User: What chemical problem does a binder face at this site on the DUF1795 domain-containing protein from a Polaromonas species? I am starting from a 70-residue minibinder.
Target sequence: MYKNTVFLKPAGWHELEGKAAANAFPMGTYATSPEPFSENKQFEMGITVQIFSGTQRLRGLEAKKAAVMFVKLALDKHKKEEVLMLSQMPSGDFERTVFRFRDAPPGLKPVIIHQFILANNVTDSMHVFTFESPEDTWAENWAKYGAPVISRLQVVPQLPIN
Starting binder: MSLKEFAAKASLSRRQVINFVLFYAPLADDDEEDEAEEVVELLVKKFKNENSKKEIMELFEKLIKERRER

The two are predicted to dock like this:
């Protein structure tokens, strides 16, 4: 569990977590993948979670506005046909954004990126969940891993961060 | 582990590093910019594609400058 957000990583997956400080950690990164993390084997498919606590308190930017900025920056320089999904929906004190896009720079293998953002101005926090997979294996990996994890996140209540 | 230890221990995808930059650079405080740059440099140094390294470092610098001017 990460910052009172509950999700279950797929069975047998490996994980790695980075924090900015030992105590009041405003910013964190968590990654999980079917392969062990190492310096020599590049991540190909899996889930990343990025969390910032205190966007307004520490940086003067409302969590919902920080989320809008992230979406704009993430989709910058992508054509409309590369954006496969984009939906924003308020949910109580949260704003939920789901977007998916194809990322295929010249000379590199195309990937599909699915991002789910929870922004909450009351808890003053932003969570970005990212599922990434090569395009050629996307349908299988999404059905087996991505969709089950993301749908479970959507039904689990997120507790306030104190 | 620290973000620098995280960056040293893993070989992340291009998109994971871009997402880290998009998330961290606009929210980094003045005191955090040097650490953020070190983390990004560690992450990109493992890439084989030089254009990806250049792309990401230029994106980081652009976002930091835009944050400072805001």
């Amino acid at each position: 569990m990460y910052k009172n957000t509950v999700f279950l990583k797929p069975a047998g997956w490996h994980e790695l977590e980075g924090k900015a400080a030992a105590n009041a950690f405003p910013m964190g990164t968590y990654a999980t993948s079917p392969e062990p993390f190492s310096e020599n084997k590049q991540f190909e498919m899996g889930i990343t979670v990025q969390i910032f606590s205190g966007t307004q308190r520490l940086r003067g930017l409302e969590a919902k506005k920080a989320a809008v900025m992230f979406v704009k920056l993430a989709l910058d320089k992508h054509k409309k046909e590369e954006v496969l999904m984009l939906s924003q929906m308020p949910s109580g004190d949260f704003e939920r954004t789901v977007f998916r896009f194809r990322d295929a720079p010249p000379g590199l293998k195309p990937v599909i990126i699915h991002q789910f953002i929870l922004a909450n101005n009351v808890t003053d926090s932003m969570h970005v969940f990212t599922f990434e997979s090569p395009e050629d294996t996307w349908a299988e990996n999404w059905a087996k891993y991505g969709a089950p994890v993301i749908s479970r996140l959507q039904v689990v209540p997120q507790l306030p961060i104190n | 582990m620290s973000l620098k230890e995280f960056a040293a221990k893993a070989s992340l995808s291009r998109r994971q590093v871009i997402n880290f930059v998009l998330f961290y650079a606009p929210l980094a405080d003045d005191d955090e910019e040097d650490e953020a740059e070190e983390v990004v440099e560690l992450l990109v140094k493992k890439f084989k594609n030089e254009n990806s390294k250049k792309e990401i470092m230029e994106l980081f610098e652009k976002l930091i400058k835009e944050r400072r001017e805001r």

Model: The site mixes aromatic and aliphatic side chains with polar and charged ones, so a binder has to cover greasy surface without stranding polar groups away from water. The starting design approaches it mainly with helix 2. All structures and binding effects here are computed, and none is measured. Each step is compared with the reference, the best design up to that point.

User: What does A10L/L27I do?

Model: It gives a far poorer predicted binder, with no reliable placement on the target. In the reference, the binder's loop residue Ala10 grazes the target around Phe37, while Leu27 in helix 2 rests on the target's Phe52 and hydrogen-bonds through its backbone to Arg59. Leucine may crowd the loop, or isoleucine's branch near the backbone may fit the helix badly. Either mutation could be responsible.

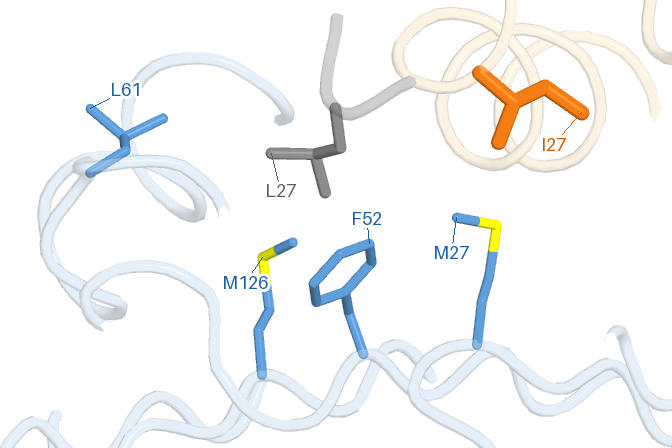
L27I, with the variant laid onto the earlier pose near the target's Met27, Phe52, Leu61 and Met126, shows the old side chain in gray, the new in orange and target residues in blue. Throughout, dashed lines are the polar contacts of just the one model drawn; only those that persist from model to model count as bonds in the text.

User: And P26E/D29E?

Model: This pair is expected to hurt. Binder position 26, in helix 2, touches the target's Met69 as either proline or glutamate. In the following loop, Glu29 forms a salt bridge with the target's Arg59, which Asp29 only brushes. Placing a charge against methionine may cost more than that bridge returns, though the mutations are not separated. The starting design remains the reference.

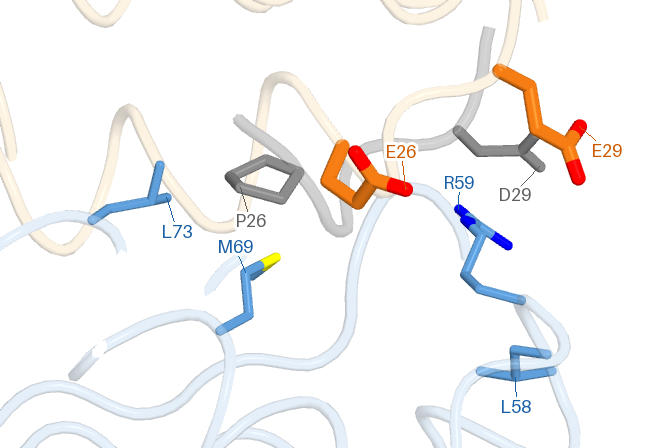
P26E/D29E is shown with the target's Leu58, Arg59, Met69 and Leu73.

User: How does R14V fare?

Model: It scores far below the reference. The binder's Arg14, at the start of helix 2, makes a salt bridge with the target's Asp103 and lies against Pro105. Valine loses both and only skims the target's Gln42, probably because it has neither the charge nor the reach.

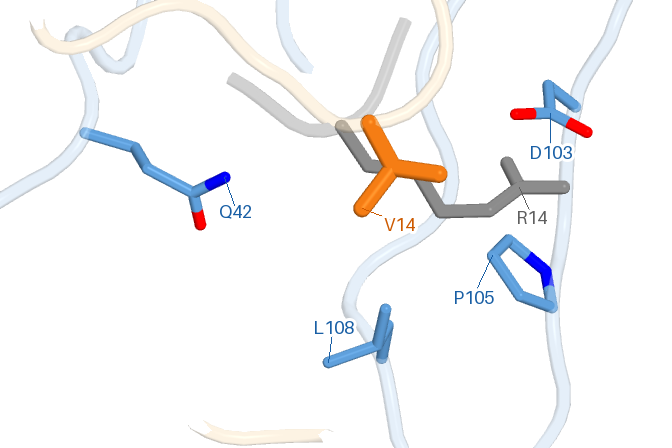
R14V is shown with the target's Gln42, Asp103, Pro105 and Leu108.

User: What about Q16M?

Model: Q16M is a better predicted binder and becomes the reference. In helix 2, Gln16 touches the target's Phe43 and hydrogen-bonds to Thr48. Met16 instead lies across the target's Thr29, Thr48 and Gln50, with a backbone hydrogen bond to Gln50. A flexible nonpolar chain plausibly suits the carbon-rich parts of these strand residues. The binder also resettles, rearranging its N-terminal contacts, so the gain may not be purely local.

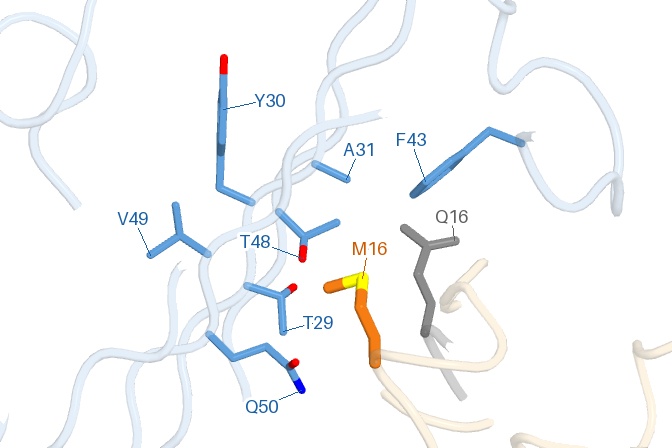
Q16M is shown with target residues including Thr29, Phe43, Thr48 and Gln50.

User: With Met16 in place, what does N19A do?

Model: It is predicted to be harmless, with no clear gain, so the reference stays. The binder's Asn19, in helix 2, hydrogen-bonds to the target's Gln50 and Gln115 and touches Phe70. Alanine keeps only the Phe70 contact, while the binder's Ile18 picks up the target's Lys77. Those hydrogen bonds apparently add little net benefit, perhaps because they only replace bonds to water.

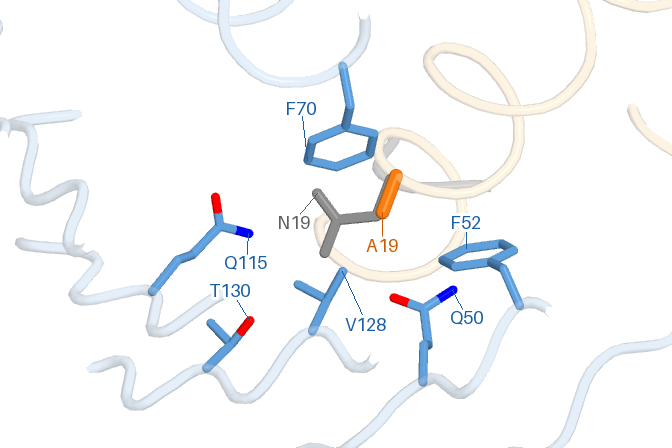
N19A is shown with target residues including Gln50, Phe70 and Gln115.

User: And N19D at the same position?

Model: That mutation is expected to hurt badly. Asp19 keeps the target's Phe70 and the hydrogen bond to Gln115, but loses the bond to Gln50. Backbone bonds from the binder's Leu12 and Arg14 to the target's Gln42 also disappear. Since alanine does without the Gln50 bond, the likelier problem is the cost of burying a negative charge beside an aromatic ring.

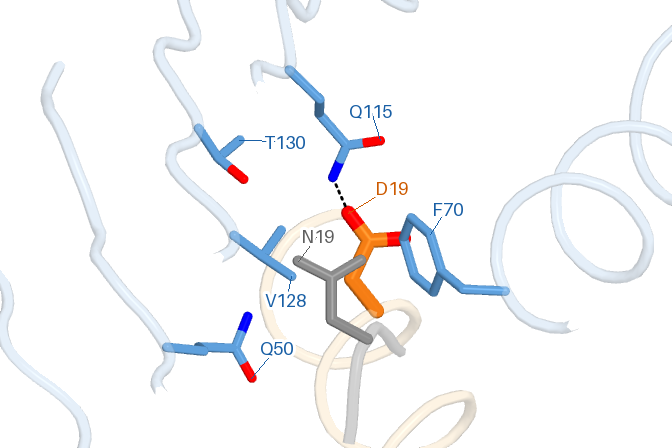
N19D is shown with target residues including Gln50, Phe70 and Gln115.

User: What happens with F23Y/K46F?

Model: The variant is a much poorer predicted binder and has no dependable bound arrangement. The binder's Phe23, in helix 2, sits among the target's Phe25, Phe52, Thr55, Phe70 and Met126, whereas its loop residue Lys46 hardly reaches the target's Asn40. A tyrosine hydroxyl could be hard to accommodate in that largely nonpolar pocket, but the new phenylalanine at 46 may also contribute.

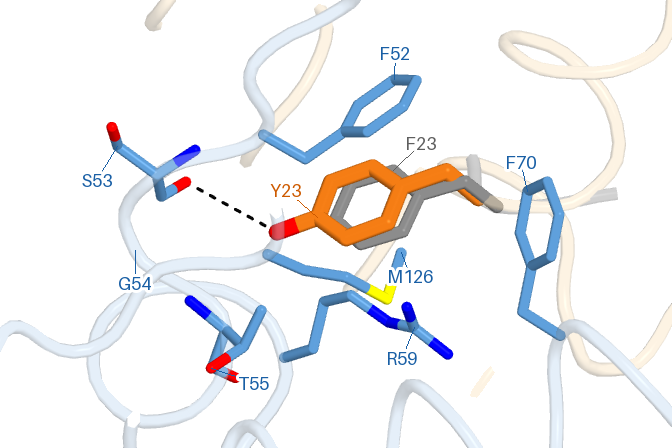
F23Y is shown with target residues including Phe52, Thr55, Phe70 and Met126.

User: How about S13P/S52T?

Model: This pair is predicted to be helpful and is carried into the new reference. Binder position 13 touches the target's Phe43 before and after, and position 52, in helix 4, stays at the fringe of the target's Leu108. Several contacts with the target's Gln42 are lost, so the contacts do not explain the gain. Proline may stiffen the loop leading into helix 2, but neither mutation can be credited alone.

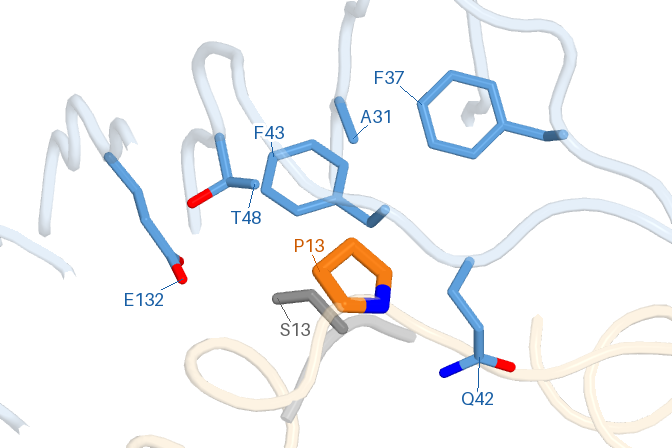
S13P is shown with target residues including Phe37, Gln42, Phe43 and Glu132.

User: What does F20L do?

Model: It scores level with the reference and is not kept. Either side chain at this helix 2 position rests against the target's Met27, and the variant adds a salt bridge from the binder's Asp29 to the target's Arg59. Nonpolar contact at position 20 seems sufficient without an aromatic ring.

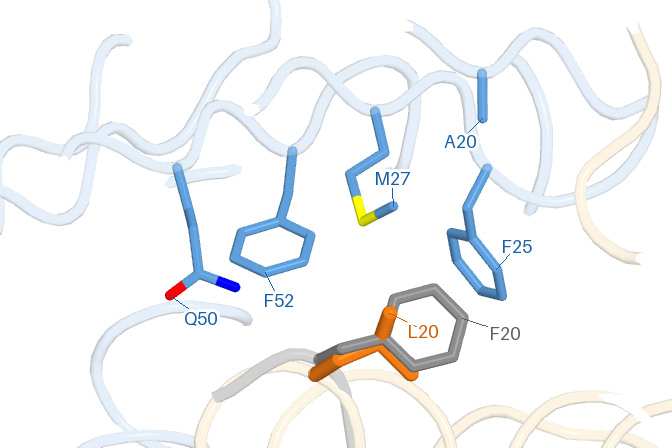
F20L is shown with target residues including Phe25, Met27 and Phe52.

User: And A10R/N19Y?

Model: Together they are predicted to be very harmful, leaving the binder's placement uncertain. In the reference, the binder's Ala10 has no persistent target contact, while Asn19 hydrogen-bonds to the target's Gln50 and touches Phe70. Tyrosine may be too large for a space that accepts alanine and asparagine, although an effect of arginine on the loop cannot be excluded.

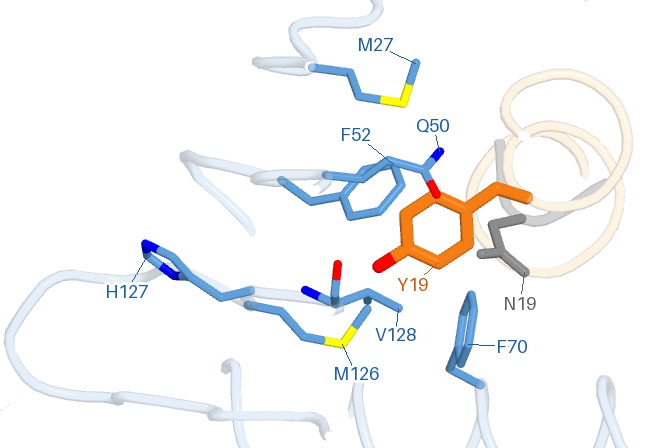
N19Y, with the variant laid onto the earlier pose, is shown with target residues including Gln50, Phe52, Phe70 and Val128.

User: What about R14I?

Model: It falls far below the reference in the predictions. The binder's Arg14 pairs with the target's Asp103 and lies along Pro105 and Leu108, despite the nearby positive charge of Lys77. Isoleucine retains only a faint touch on Leu108, and the salt bridge from the binder's Glu55 to the target's Lys77 goes too. As with valine, a short branched side chain seems unable to replace arginine's length and charge.

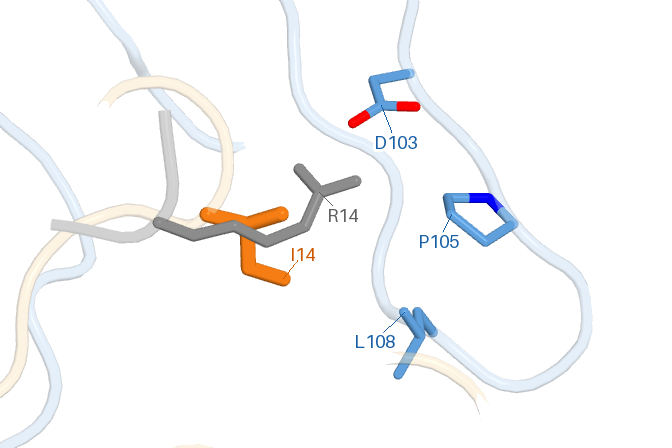
R14I is shown with the target's Asp103, Pro105 and Leu108.

User: How does E35I/K48G come out?

Model: It is a far poorer predicted binder. Binder position 35, in helix 3, makes no lasting target contact either way, and glycine removes the light touch of the loop residue Lys48 on the target's Asn40 and Gln42. The bridge from the binder's Glu55 to the target's Lys77 is also lost. These changes hardly explain so large a drop; the binder's own fold may be disturbed.

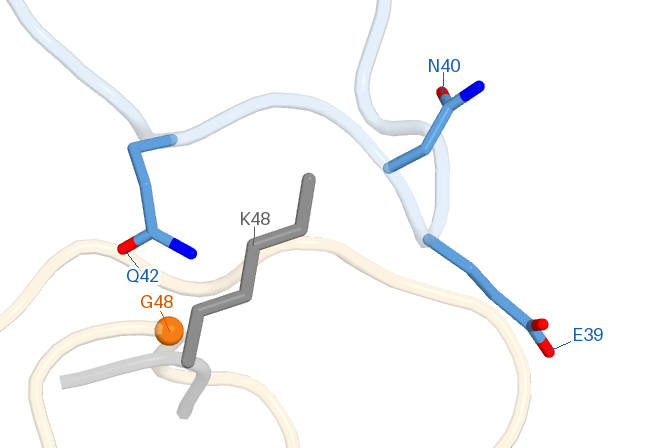
K48G is shown with the target's Glu39, Asn40 and Gln42.

User: What does K9R do?

Model: No real change is predicted, and the reference stands. Lys9, in the binder's helix 1, has no consistent target contact, and arginine just brushes the target's Glu39. The swap preserves the charge at what appears to be a peripheral position.

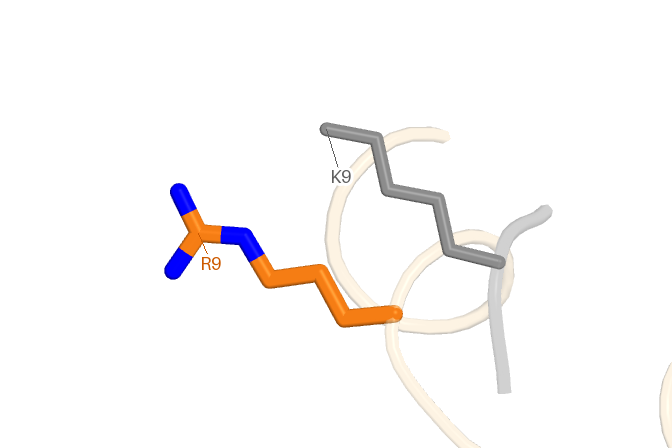
K9R is shown with the old binder laid onto the new pose and no target residue close enough to draw.

User: And Y24F?

Model: It is predicted to be harmless but no improvement, so Tyr24 stays. Both rings at this helix 2 position lean on the target's Phe25, which suggests that the ring makes the contact and the hydroxyl is dispensable.

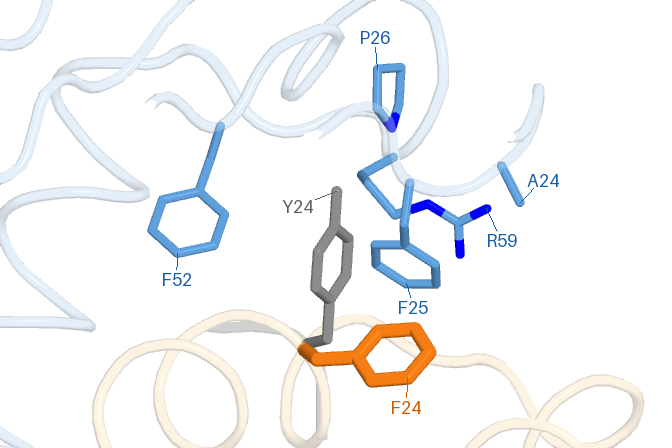
Y24F is shown with target residues including Ala24, Phe25 and Pro26.

User: What happens with M16I?

Model: It scores about the same as the reference, which keeps Met16. Isoleucine covers the same target residues, Thr29, Thr48 and Gln50, and retains the backbone bond to Gln50. Contacts with the target's Gln42 return without evident benefit. Position 16 therefore seems to favor nonpolar bulk, with no special need for methionine.

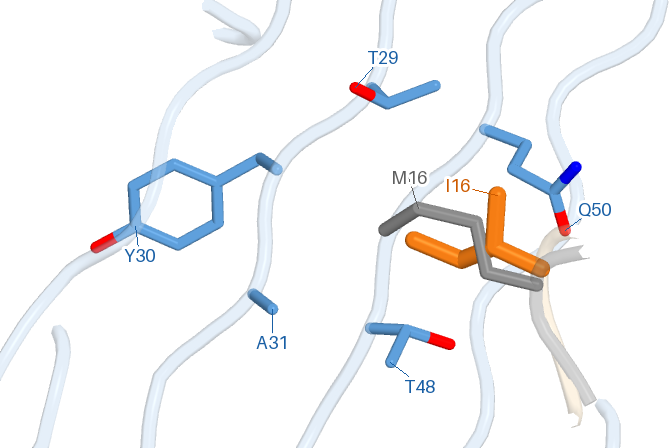
M16I is shown with target residues including Thr29, Thr48 and Gln50.

User: How about A10Y/K46S?

Model: These mutations are expected to hurt greatly. Neither binder loop position holds a stable target contact in the reference; afterwards Tyr10 still has none and Ser46 grazes the target's Ala20. The binder moves, gaining contacts around the target's Phe37 and Asn40, while its Pro26, Glu55 and Leu63 lose the target's Met69, Lys77 and Leu73, respectively. Every variant enlarging Ala10 fares badly, hinting at a loop constraint, but each carries a second mutation.

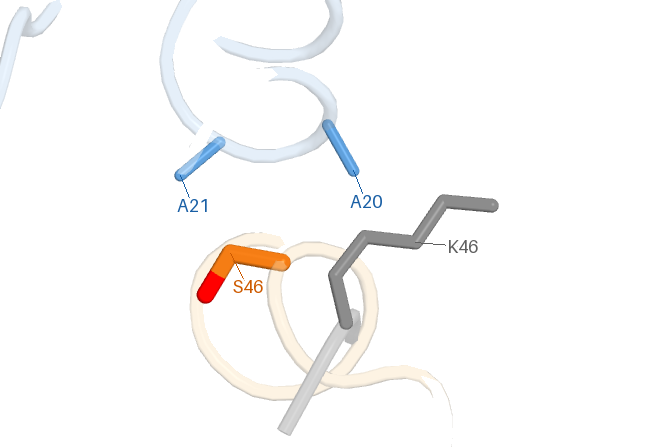
K46S, with the old binder laid onto the new pose, is shown with the target's Ala20 and Ala21.

User: What does K4R do?

Model: It is predicted to be neutral and is not adopted. Neither lysine nor arginine at this position in the binder's helix 1 engages the target persistently, so a swap that preserves charge has little to alter.

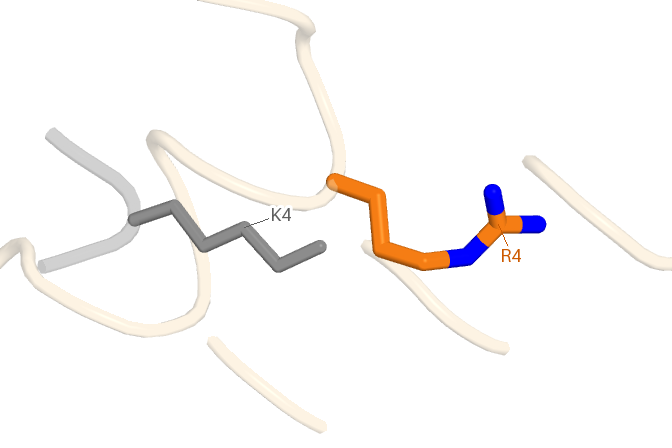
K4R is shown with the old binder laid onto the new pose and no target residue near enough to draw.

User: Which design is best overall, and what does this target want?

Model: The best carries S13P/Q16M/S52T. It is a far better predicted binder than the start, with a confidently modelled interface.
Final binder: MSLKEFAAKASLPRRMVINFVLFYAPLADDDEEDEAEEVVELLVKKFKNENTKKEIMELFEKLIKERRER

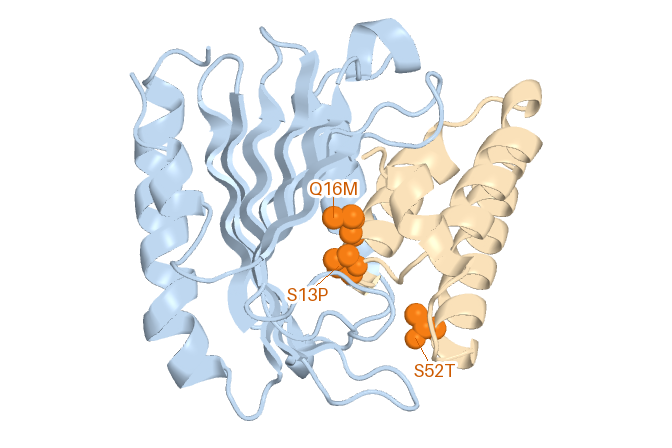
The whole final complex shows the target in pale blue, the binder in pale orange and the side chains changed by S13P/Q16M/S52T as orange spheres.

The predictions favor an interface carried by helix 2, with a nonpolar middle and charged edges. At one end, the binder's Arg14 and Arg15 pair with the target's Asp103, and position 14 appears to need a long, positive side chain. Position 16 favors methionine or isoleucine over the target's Thr29, Thr48 and Gln50. Position 19 accepts small, neutral asparagine or alanine beside the target's Phe70.

Farther along, the binder's Leu22, Phe23, Pro26 and Leu27 cover the target patch formed by Phe52, Met69, Phe70 and Leu73, though none is tested alone. Binder position 20 takes phenylalanine or leucine, and position 24 tyrosine or phenylalanine. Around the edge, the binder's Glu32 and Glu55 meet the target's Arg59 and Lys77. Pro13 and Thr52 in the binder are favored as a pair.

The predictions argue most clearly against short hydrophobic side chains at binder position 14 and a negative charge at 19. With less certainty, because these come from paired mutations, they also disfavor bulk at 10 or 19, a hydroxyl at 23, glutamate at 26, isoleucine at 27 and the E35I/K48G combination.